User: Water competes for every polar group on a protein surface, so how can a nanobody grip a site that mixes greasy and charged side chains? The target is bacterial cytochrome c553.

Target: MKRNHLIPYAAALLIGALHAPLHAETLAERAAPCLACHGENGQSETPEVPSLGGQPAPYLLIQLYLFREKQRTQEIMNDQTKGFTDDDLRNFSDFVAKLPPPQAAADGADAGRIERAKVLITQHRCNACHNLDLSGKENVPRIAAQREDYLVKTMREYKNNTRHGYEATMAEVLNPVTDEQIVDLAYYIARFK

Starting nanobody: EVQLVESGGGLVQTGDSLRLSCAASGSDSLIFEWAWFRQAPGKQRELVARVNIWGSTEYADFAKVRFTISRDTAKQTVYLQMSSLRPEDTAVYYCAVKVLSRTYWGQGTQVTVSS

Predicted structure:
């Protein structure tokens, strides 16, 4: 008798707790696959996968759009975004933008490389668009404390025109910048506090 | 959501210059691309120039030398500077903006270039 009362009551509570509108995935639940690669707290631990914490929402929206439309090519991101509606792009970009900014790389700092990179930032006016603290704004990304390997990869993509046509300004800025200088820039920016 | 208001059209003579303006209103939309199109009587609407959110531009062949697209992001306004106008430039000029998958169109402004 107690078991029959508990079973119907417990089943109703379990069904009620899991209720029929379980269909309604929260934005956080739908974002979970994103964070598996990009980092739960906005900091990526996956090689060449960017940290997304602290990114401006407009920048994220544009990148999700470009991936969905295959105007920015990366097979995994193109596949992940191909089914997103315009509302999905807005909602995911807003959600991810609220994640905390990544922490700078913790390894020791080579003073010579840092000094060369600081000169390059001033010479090429990187902080005119990315802000003095390299935090980005609007459609210009945060780059401060981004993964070093990702920074190298993306700057090379701009320089080699494999990520161009929709971010022509970055391609133009990086045209006179040598590959060795890209490596020094990425080293410094990844350790920017 | 996005409303577009073109201005600056009118009647001009061959060789004149004219500046078209298009102001966008709509509080929260990120505009991915601004464009000018034109449609002459009896012809299909054709691209004149476009500029995307990063400043990259594209011009139709007839516009490359004589027309310049520019924008003022603070005013949410795009411009088309037209110089050395010719009678074949006579058309209704339309402003268009792209917000994600949506394209919004202005009502158009008439440009008439007399001989």
């Amino acid at each position: 008798m107690k078991r029959n009362h508990l079973i119907p009551y417990a089943a109703a509570l379990l069904i009620g707790a899991l209720h029929a509108p379980l269909h309604a995935e929260t934005l956080a639940e739908r974002a979970a696959p994103c964070l598996a690669c990009h980092g739960e707290n906005g900091q990526s631990e996956t090689p060449e996968v960017p940290s997304l914490g602290g990114q401006p929402a407009p920048y994220l929206l544009i990148q999700l759009y470009l991936f969905r439309e295959k105007q920015r090519t990366q097979e995994i991101m193109n596949d992940q975004t191909k089914g997103f509606t315009d509302d999905d792009l807005r909602n995911f970009s807003d959600f991810v933008a609220k994640l905390p900014p990544p922490q700078a790389a913790a390894d020791g700092a080579d003073a010579g490389r840092i000094e060369r990179a600081k000169v390059l930032i001033t010479q090429h006016r990187c902080n005119a668009c990315h802000n003095l603290d390299l935090s980005g704004k609007e459609n210009v990304p945060r780059i401060a404390a981004q993964r070093e390997d990702y920074l190298v990869k993306t700057m090379r993509e701009y320089k080699n025109n494999t990520r161009h046509g929709y971010e022509a300004t970055m391609a133009e800025v990086l045209n006179p910048v040598t590959d060795e200088q890209i490596v020094d820039l990425a080293y410094y920016i990844a350790r920017f506090k | 959501e996005v409303q577009l208001v073109e201005s600056g059209g009118g009647l001009v003579q061959t060789g004149d210059s004219l500046r078209l303006s298009c102001a966008a209103s709509g509080s929260d939309s990120l505009i991915f691309e601004w464009a000018w199109f034109r449609q002459a009587p009896g012809k299909q609407r054709e691209l004149v120039a476009r500029v995307n959110i990063w400043g990259s531009t594209e011009y139709a062949d007839f516009a490359k030398v004589r027309f310049t697209i520019s924008r003022d992001t603070a005013k949410q306004t795009v411009y088309l500077q037209m110089s050395s106008l010719r009678p074949e430039d006579t058309a209704v000029y339309y402003c268009a903006v792209k917000v994600l998958s949506r394209t919004y169109w202005g009502q158009g402004t008439q440009v008439t270039v007399s001989s």

Expert: It has to bury nonpolar surface while finding partners for the polar groups it covers. All structures and binding verdicts here are computed, and none has been checked by experiment. Numbering runs sequentially along each chain, without an antibody scheme. Mutations are always in the binder, and each design is compared with the parent sequence, the best so far. The starting nanobody has no reliable docking position.

User: What do p.Asp28Ser in CDR1 and p.Ser56Lys in CDR2 do together?

Expert: They are predicted to be harmful. The binder loses a negative charge and gains a positive one, but neither version docks convincingly, so contacts cannot explain why.

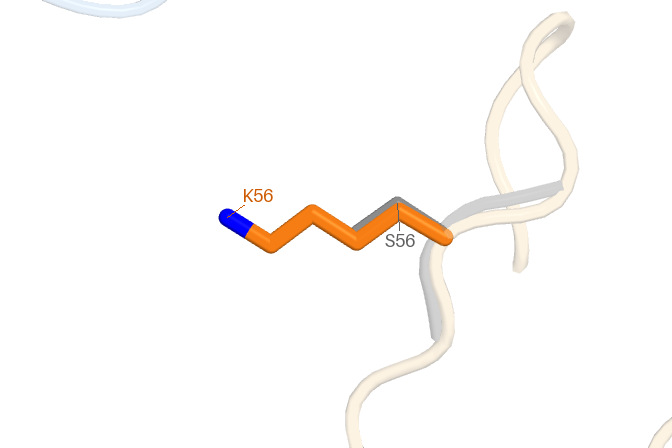
The p.Ser56Lys site, with the old side chain gray and the new one orange; target residues, blue in these close-ups, are too distant to appear. Only one of the repeated predictions is pictured each time, with dashes for its possible hydrogen bonds; the discussion ignores those that don't recur across predictions.

User: And p.Val99Arg with p.Ser101Lys, both in CDR3?

Expert: This design underperforms in silico. The loop acquires long, positively charged side chains, and its placement remains uncertain.

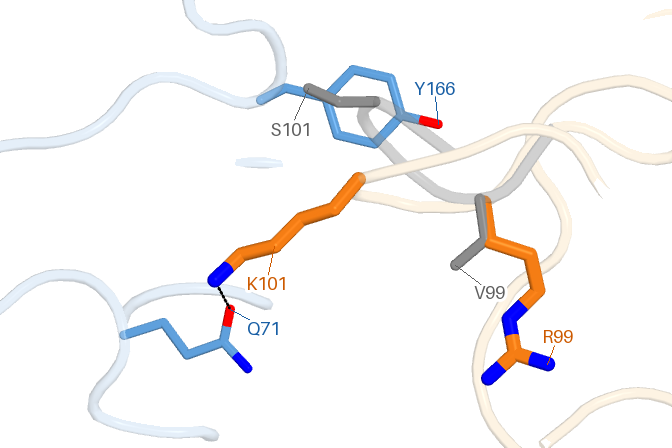
Mutations p.Val99Arg and p.Ser101Lys, with target Gln71 and Tyr166.

User: How about p.Ser56Gly with p.Ser101Gly?

Expert: The pair brings a predicted loss. Glycine removes the hydroxyls and generally loosens loops, though there is no dependable interface to confirm that as the cause.

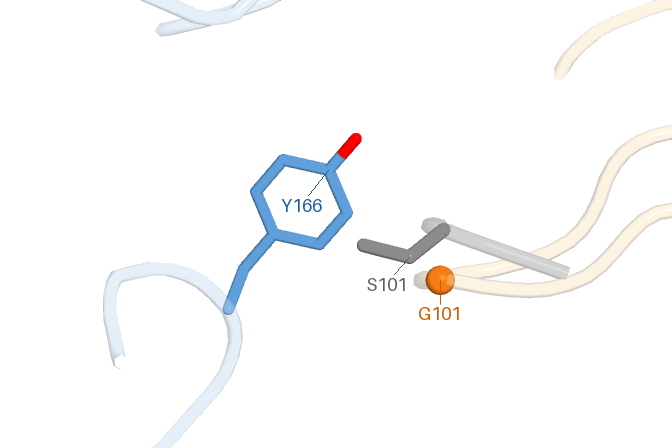
Mutation p.Ser101Gly, with target Tyr166.

User: What does p.Ser101Arg do alone?

Expert: It gives a poorer predicted binder. Arginine offers more reach and charge than serine, yet the binding mode stays unresolved.

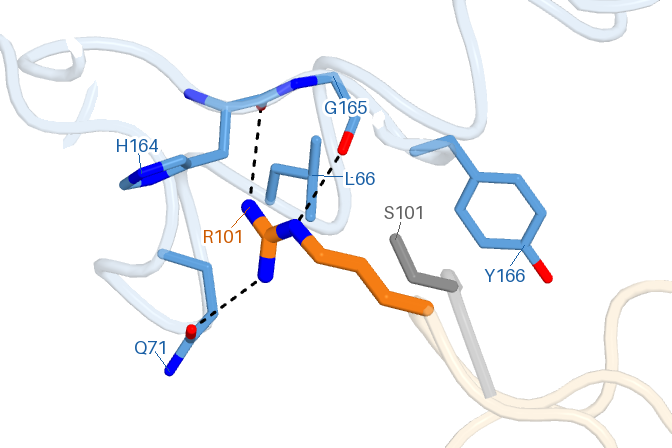
Mutation p.Ser101Arg, with target Leu66, Gln71 and Tyr166 among the residues drawn.

User: What about the neighboring CDR3 position, with p.Leu100Ile?

Expert: That is predicted to be deleterious. The side chain's branch moves closer to the backbone, but no trustworthy contacts show why this matters.

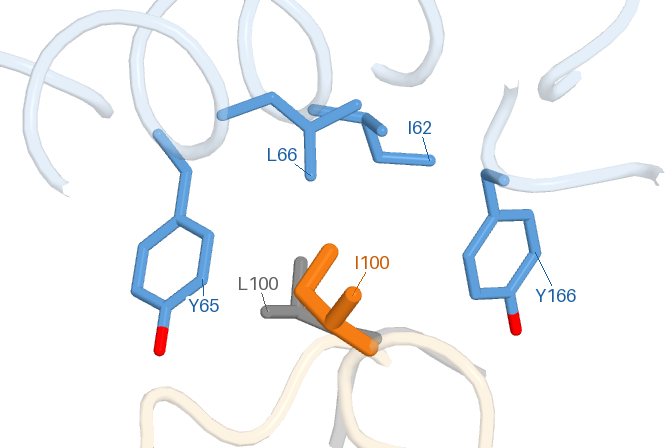
Mutation p.Leu100Ile, with target Ile62, Tyr65, Leu66 and Tyr166.

User: And p.Leu100Met?

Expert: Methionine is predicted to be neutral. Like leucine, it is hydrophobic and unbranched next to the backbone. Docking is still uncertain, and the parent sequence keeps Leu100.

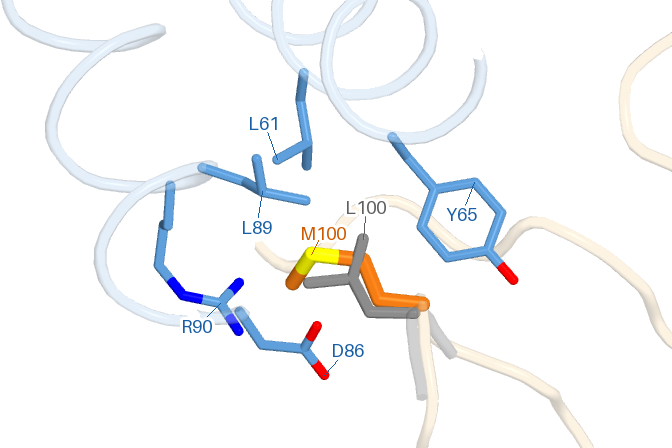
Mutation p.Leu100Met, with target Leu61, Tyr65, Asp86, Leu89 and Arg90.

User: What happens with p.Phe32Tyr in CDR1 and p.Lys98Tyr in CDR3?

Expert: Together they underperform in silico. One adds a hydroxyl and the other swaps a charge for a ring, without producing a credible complex.

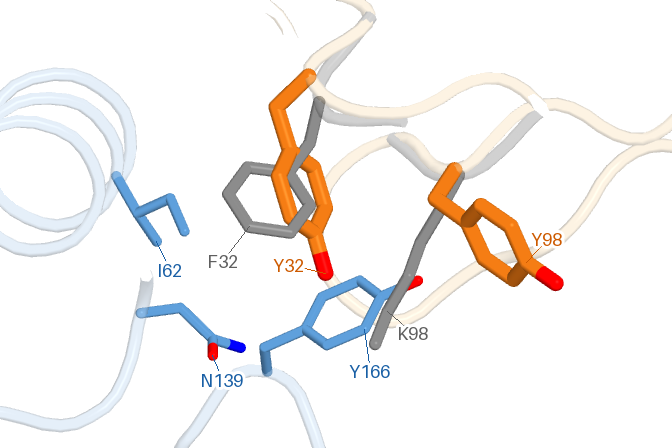
Mutations p.Phe32Tyr and p.Lys98Tyr, with target Ile62, Asn139 and Tyr166.

User: How does p.Ser101Val fare?

Expert: It is a predicted loss. A branched, nonpolar group replaces the small polar one, and again no reliable contacts account for the result.

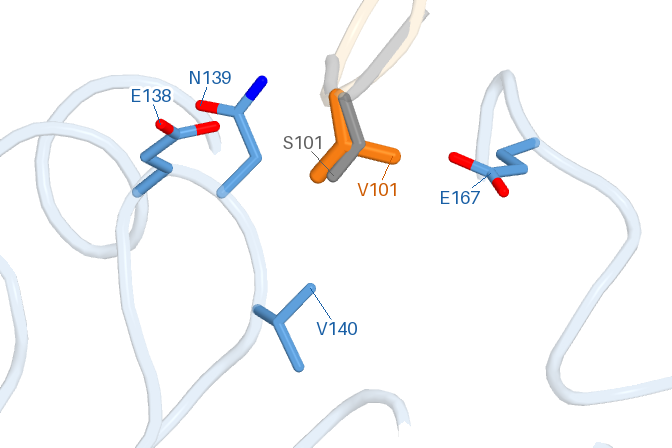
Mutation p.Ser101Val, with target Glu138, Asn139, Val140 and Glu167.

User: And p.Asn52Leu in CDR2 with p.Leu100Asp?

Expert: The combination is predicted to be harmful. CDR2 becomes greasier and CDR3 more acidic, with docking still unsettled. The starting nanobody remains the parent sequence.

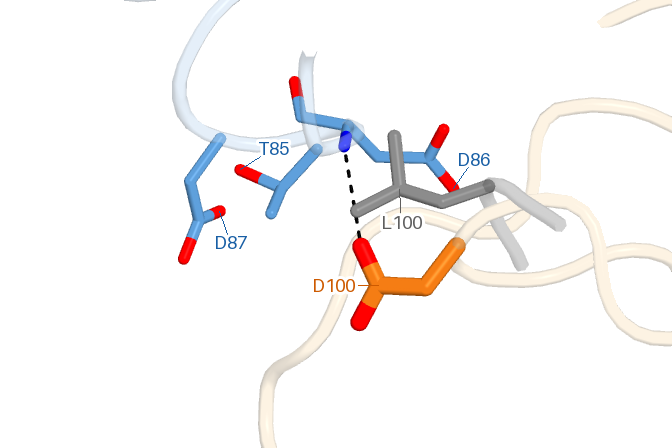
Mutation p.Leu100Asp, with target Thr85, Asp86 and Asp87.

User: What about p.Trp54Tyr in CDR2?

Expert: This is a large predicted gain, and it becomes the parent sequence. With tryptophan the binder has no clear placement, whereas Tyr54 nestles against target Ile62, Leu66, Gly165, Tyr166 and Glu167 and hydrogen bonds to target Gln63. The smaller side chain plausibly fits where tryptophan's double ring is too bulky.

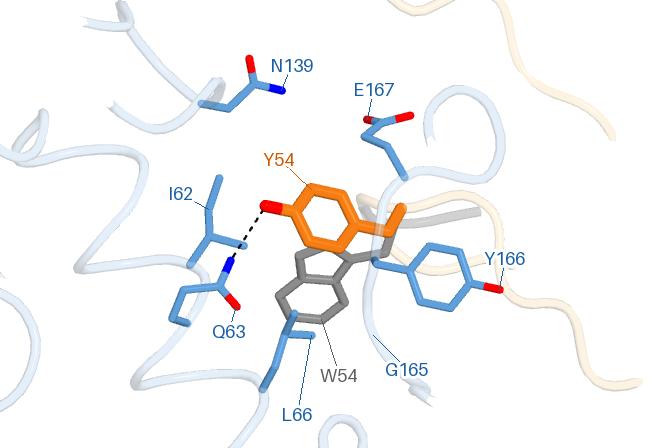
Mutation p.Trp54Tyr, with target Ile62, Gln63, Leu66 and Tyr166 among the residues drawn.

User: What do p.Phe32Val and p.Ile53Met, in CDR1 and CDR2, do to that design?

Expert: They make a far poorer predicted binder, which docks differently. Binder Phe32 covers target Leu61, Ile62 and Tyr65, while Val32 reaches only Tyr65. Binder Ile53 rests on target Ile62, whereas Met53 meets Tyr65, Leu66 and Tyr166. Both positions leave Ile62, which suggests that covering this hydrophobic patch matters, though the blame cannot be divided between the mutations.

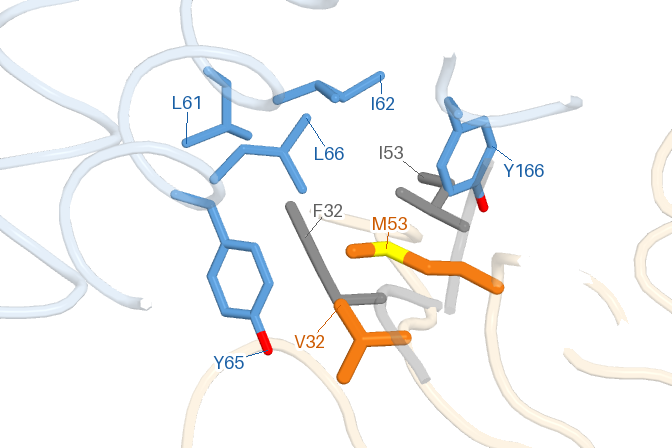
Mutations p.Phe32Val and p.Ile53Met, with target Leu61, Ile62, Tyr65, Leu66 and Tyr166.

User: And p.Ser29Glu with p.Leu30Ile, in CDR1?

Expert: This design outperforms in silico, so both mutations enter the parent sequence. Binder Ser29 has no stable partner, and Glu29 just grazes target Arg90. Binder Ile30 keeps leucine's contact with target Ile62 and adds Pro58. Broader nonpolar packing or charge attraction could be responsible.

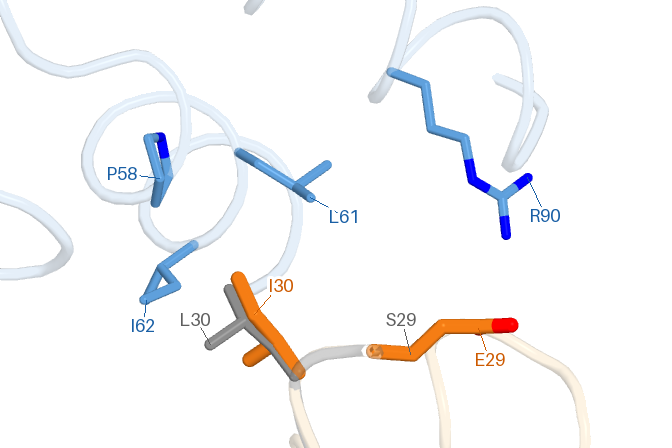
Mutations p.Ser29Glu and p.Leu30Ile, with target Pro58, Leu61, Ile62 and Arg90.

User: What does p.Ser101Thr do?

Expert: It is predicted to be deleterious. Binder Ser101 hydrogen bonds to target Arg68 and Asp86, and its backbone also bonds to Asp86. Threonine keeps the Asp86 bonds and presses against that residue, but loses Arg68. Its extra methyl may crowd this polar spot. Binder Glu29 forms a salt bridge with target Arg90, which does not rescue the design.

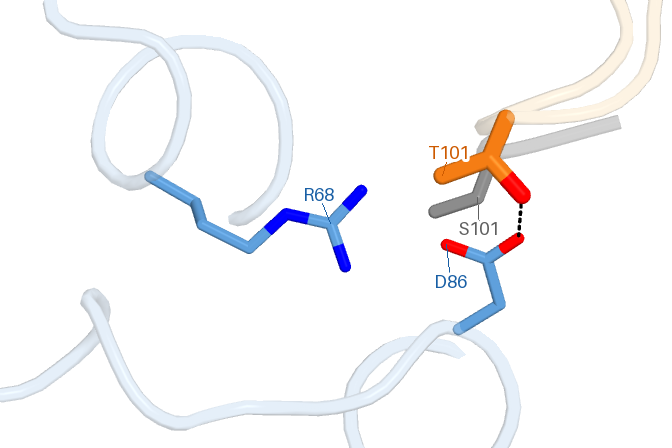
Mutation p.Ser101Thr, with target Arg68 and Asp86.

User: How about p.Ile30Tyr with p.Leu100Phe?

Expert: The result is a predicted loss. Binder Tyr30 stays on target Pro58, leaves Ile62 and hydrogen bonds to Glu138. Binder Leu100 lies against target Tyr65, Asp86 and Arg90, while Phe100 trades Tyr65 for Leu61 and Leu89. The salt bridge from binder Glu29 to target Arg90 appears here too. Either mutation could be costly, since both give up an existing hydrophobic contact.

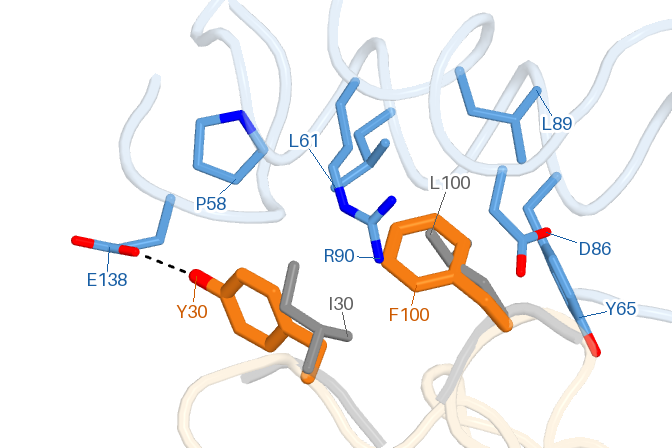
Mutations p.Ile30Tyr and p.Leu100Phe, with target Pro58, Tyr65, Leu89 and Glu138 among the residues drawn.

User: And p.Ile30Tyr with p.Tyr54Val?

Expert: This pairing is predicted to be beneficial and becomes the parent sequence. Binder Tyr30 again touches target Pro58 and bonds to Glu138. Binder Val54 retains target Leu66, Gly165 and Tyr166, giving up Ile62, Glu167 and the Gln63 hydrogen bond. Elsewhere, binder Glu29 pairs with target Arg90, and binder Glu33 gains a hydrogen bond to target Tyr65.

Neither mutation can take sole credit, but position 54 evidently needs neither a ring nor a hydroxyl. Tyr30's presence here also casts suspicion on Phe100 in the previous design.

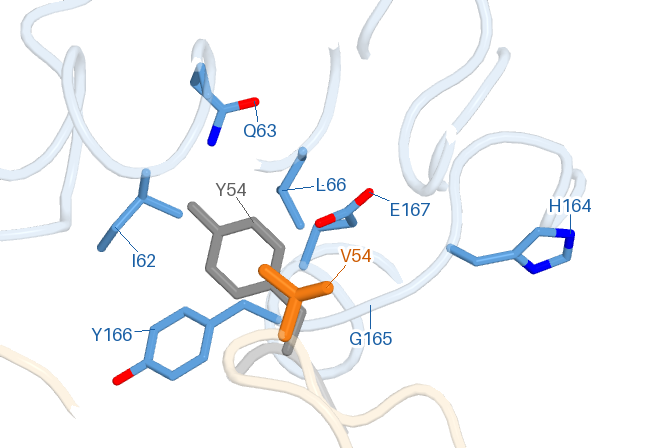
Mutation p.Tyr54Val, with target Gln63, Leu66, Gly165 and Tyr166 among the residues drawn.

User: What about p.Asn52Arg with p.Ser101Ala?

Expert: They are predicted to be harmless, with no gain, so the parent sequence stays. Binder Arg52 still touches target Gln71 but lacks asparagine's hydrogen bond to it. Binder Ala101 keeps only the backbone bond to target Asp86, suggesting that small size matters more here than the hydroxyl.

Binder Tyr30 gains packing on target Ile62 and Asn139. This may offset binder Phe32 leaving target Leu61, and binder Glu33 losing its bonds to target Tyr65 and Gln71.

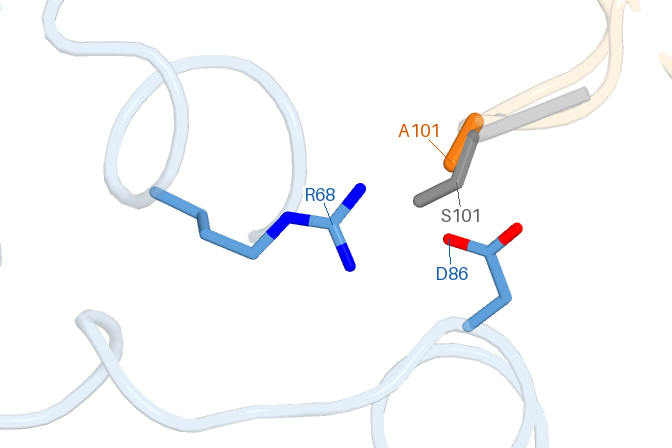
Mutation p.Ser101Ala, with target Arg68 and Asp86.

User: And p.Glu29Gln with p.Asn52Arg?

Expert: The predicted effect is neutral, and neither is carried forward. Binder Gln29 loses the salt bridge to target Arg90 and finds no lasting partner, so that bridge seems dispensable in this setting. Binder Arg52 again touches target Gln71 without a hydrogen bond. The same shifts recur at binder Tyr30, Phe32 and Glu33, hinting that their shared arginine causes them, and Tyr30 also bonds to the backbone of target Asn139.

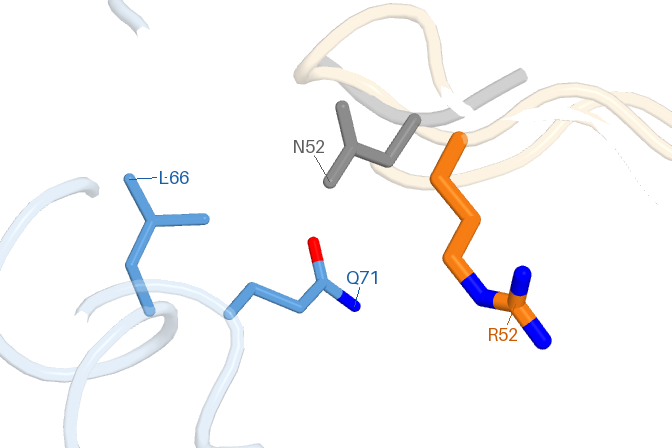
Mutation p.Asn52Arg, with target Leu66 and Gln71.

User: Which design is best overall, and what does this target want?

Expert: The best carries p.Ser29Glu, p.Leu30Tyr and p.Trp54Val relative to the start. It is a far better predicted binder, with a confidently modelled interface.

Final nanobody: EVQLVESGGGLVQTGDSLRLSCAASGSDEYIFEWAWFRQAPGKQRELVARVNIVGSTEYADFAKVRFTISRDTAKQTVYLQMSSLRPEDTAVYYCAVKVLSRTYWGQGTQVTVSS

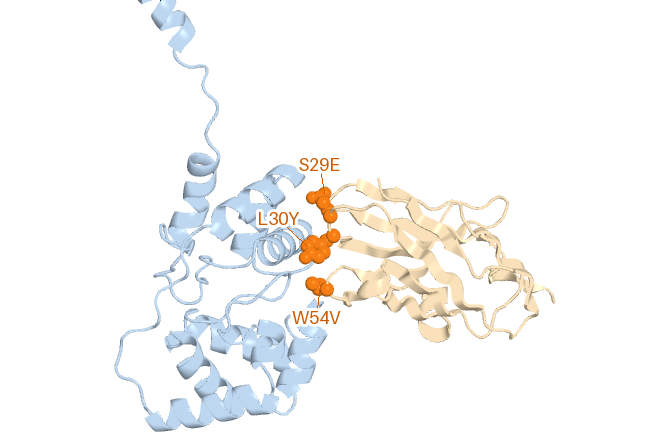
The whole final complex, with the target pale blue, the binder pale orange and the side chains that differ from the start as orange spheres.

The predictions favor hydrophobic coverage of the target's helical patch around Leu61, Ile62, Tyr65 and Leu66, supplied by binder Phe32, Ile53 and Leu100. Binder position 54 suits a side chain smaller than tryptophan, either valine or tyrosine, against target Leu66, Gly165 and Tyr166. Binder Tyr30 extends the packing to target Pro58 and offers a hydroxyl to Glu138.

At the polar edge, they favor a small residue such as serine at binder position 101, with its backbone bonded to target Asp86. Binder Glu29, Glu33 and Asn52 supply partners for target Arg90, Tyr65 and Gln71, though these bonds appear replaceable. They disfavor tryptophan at binder position 54, branched or long side chains at 101, changing Phe32 and Ile53 together to valine and methionine, and, less certainly, replacing Leu100 with isoleucine, aspartate or phenylalanine.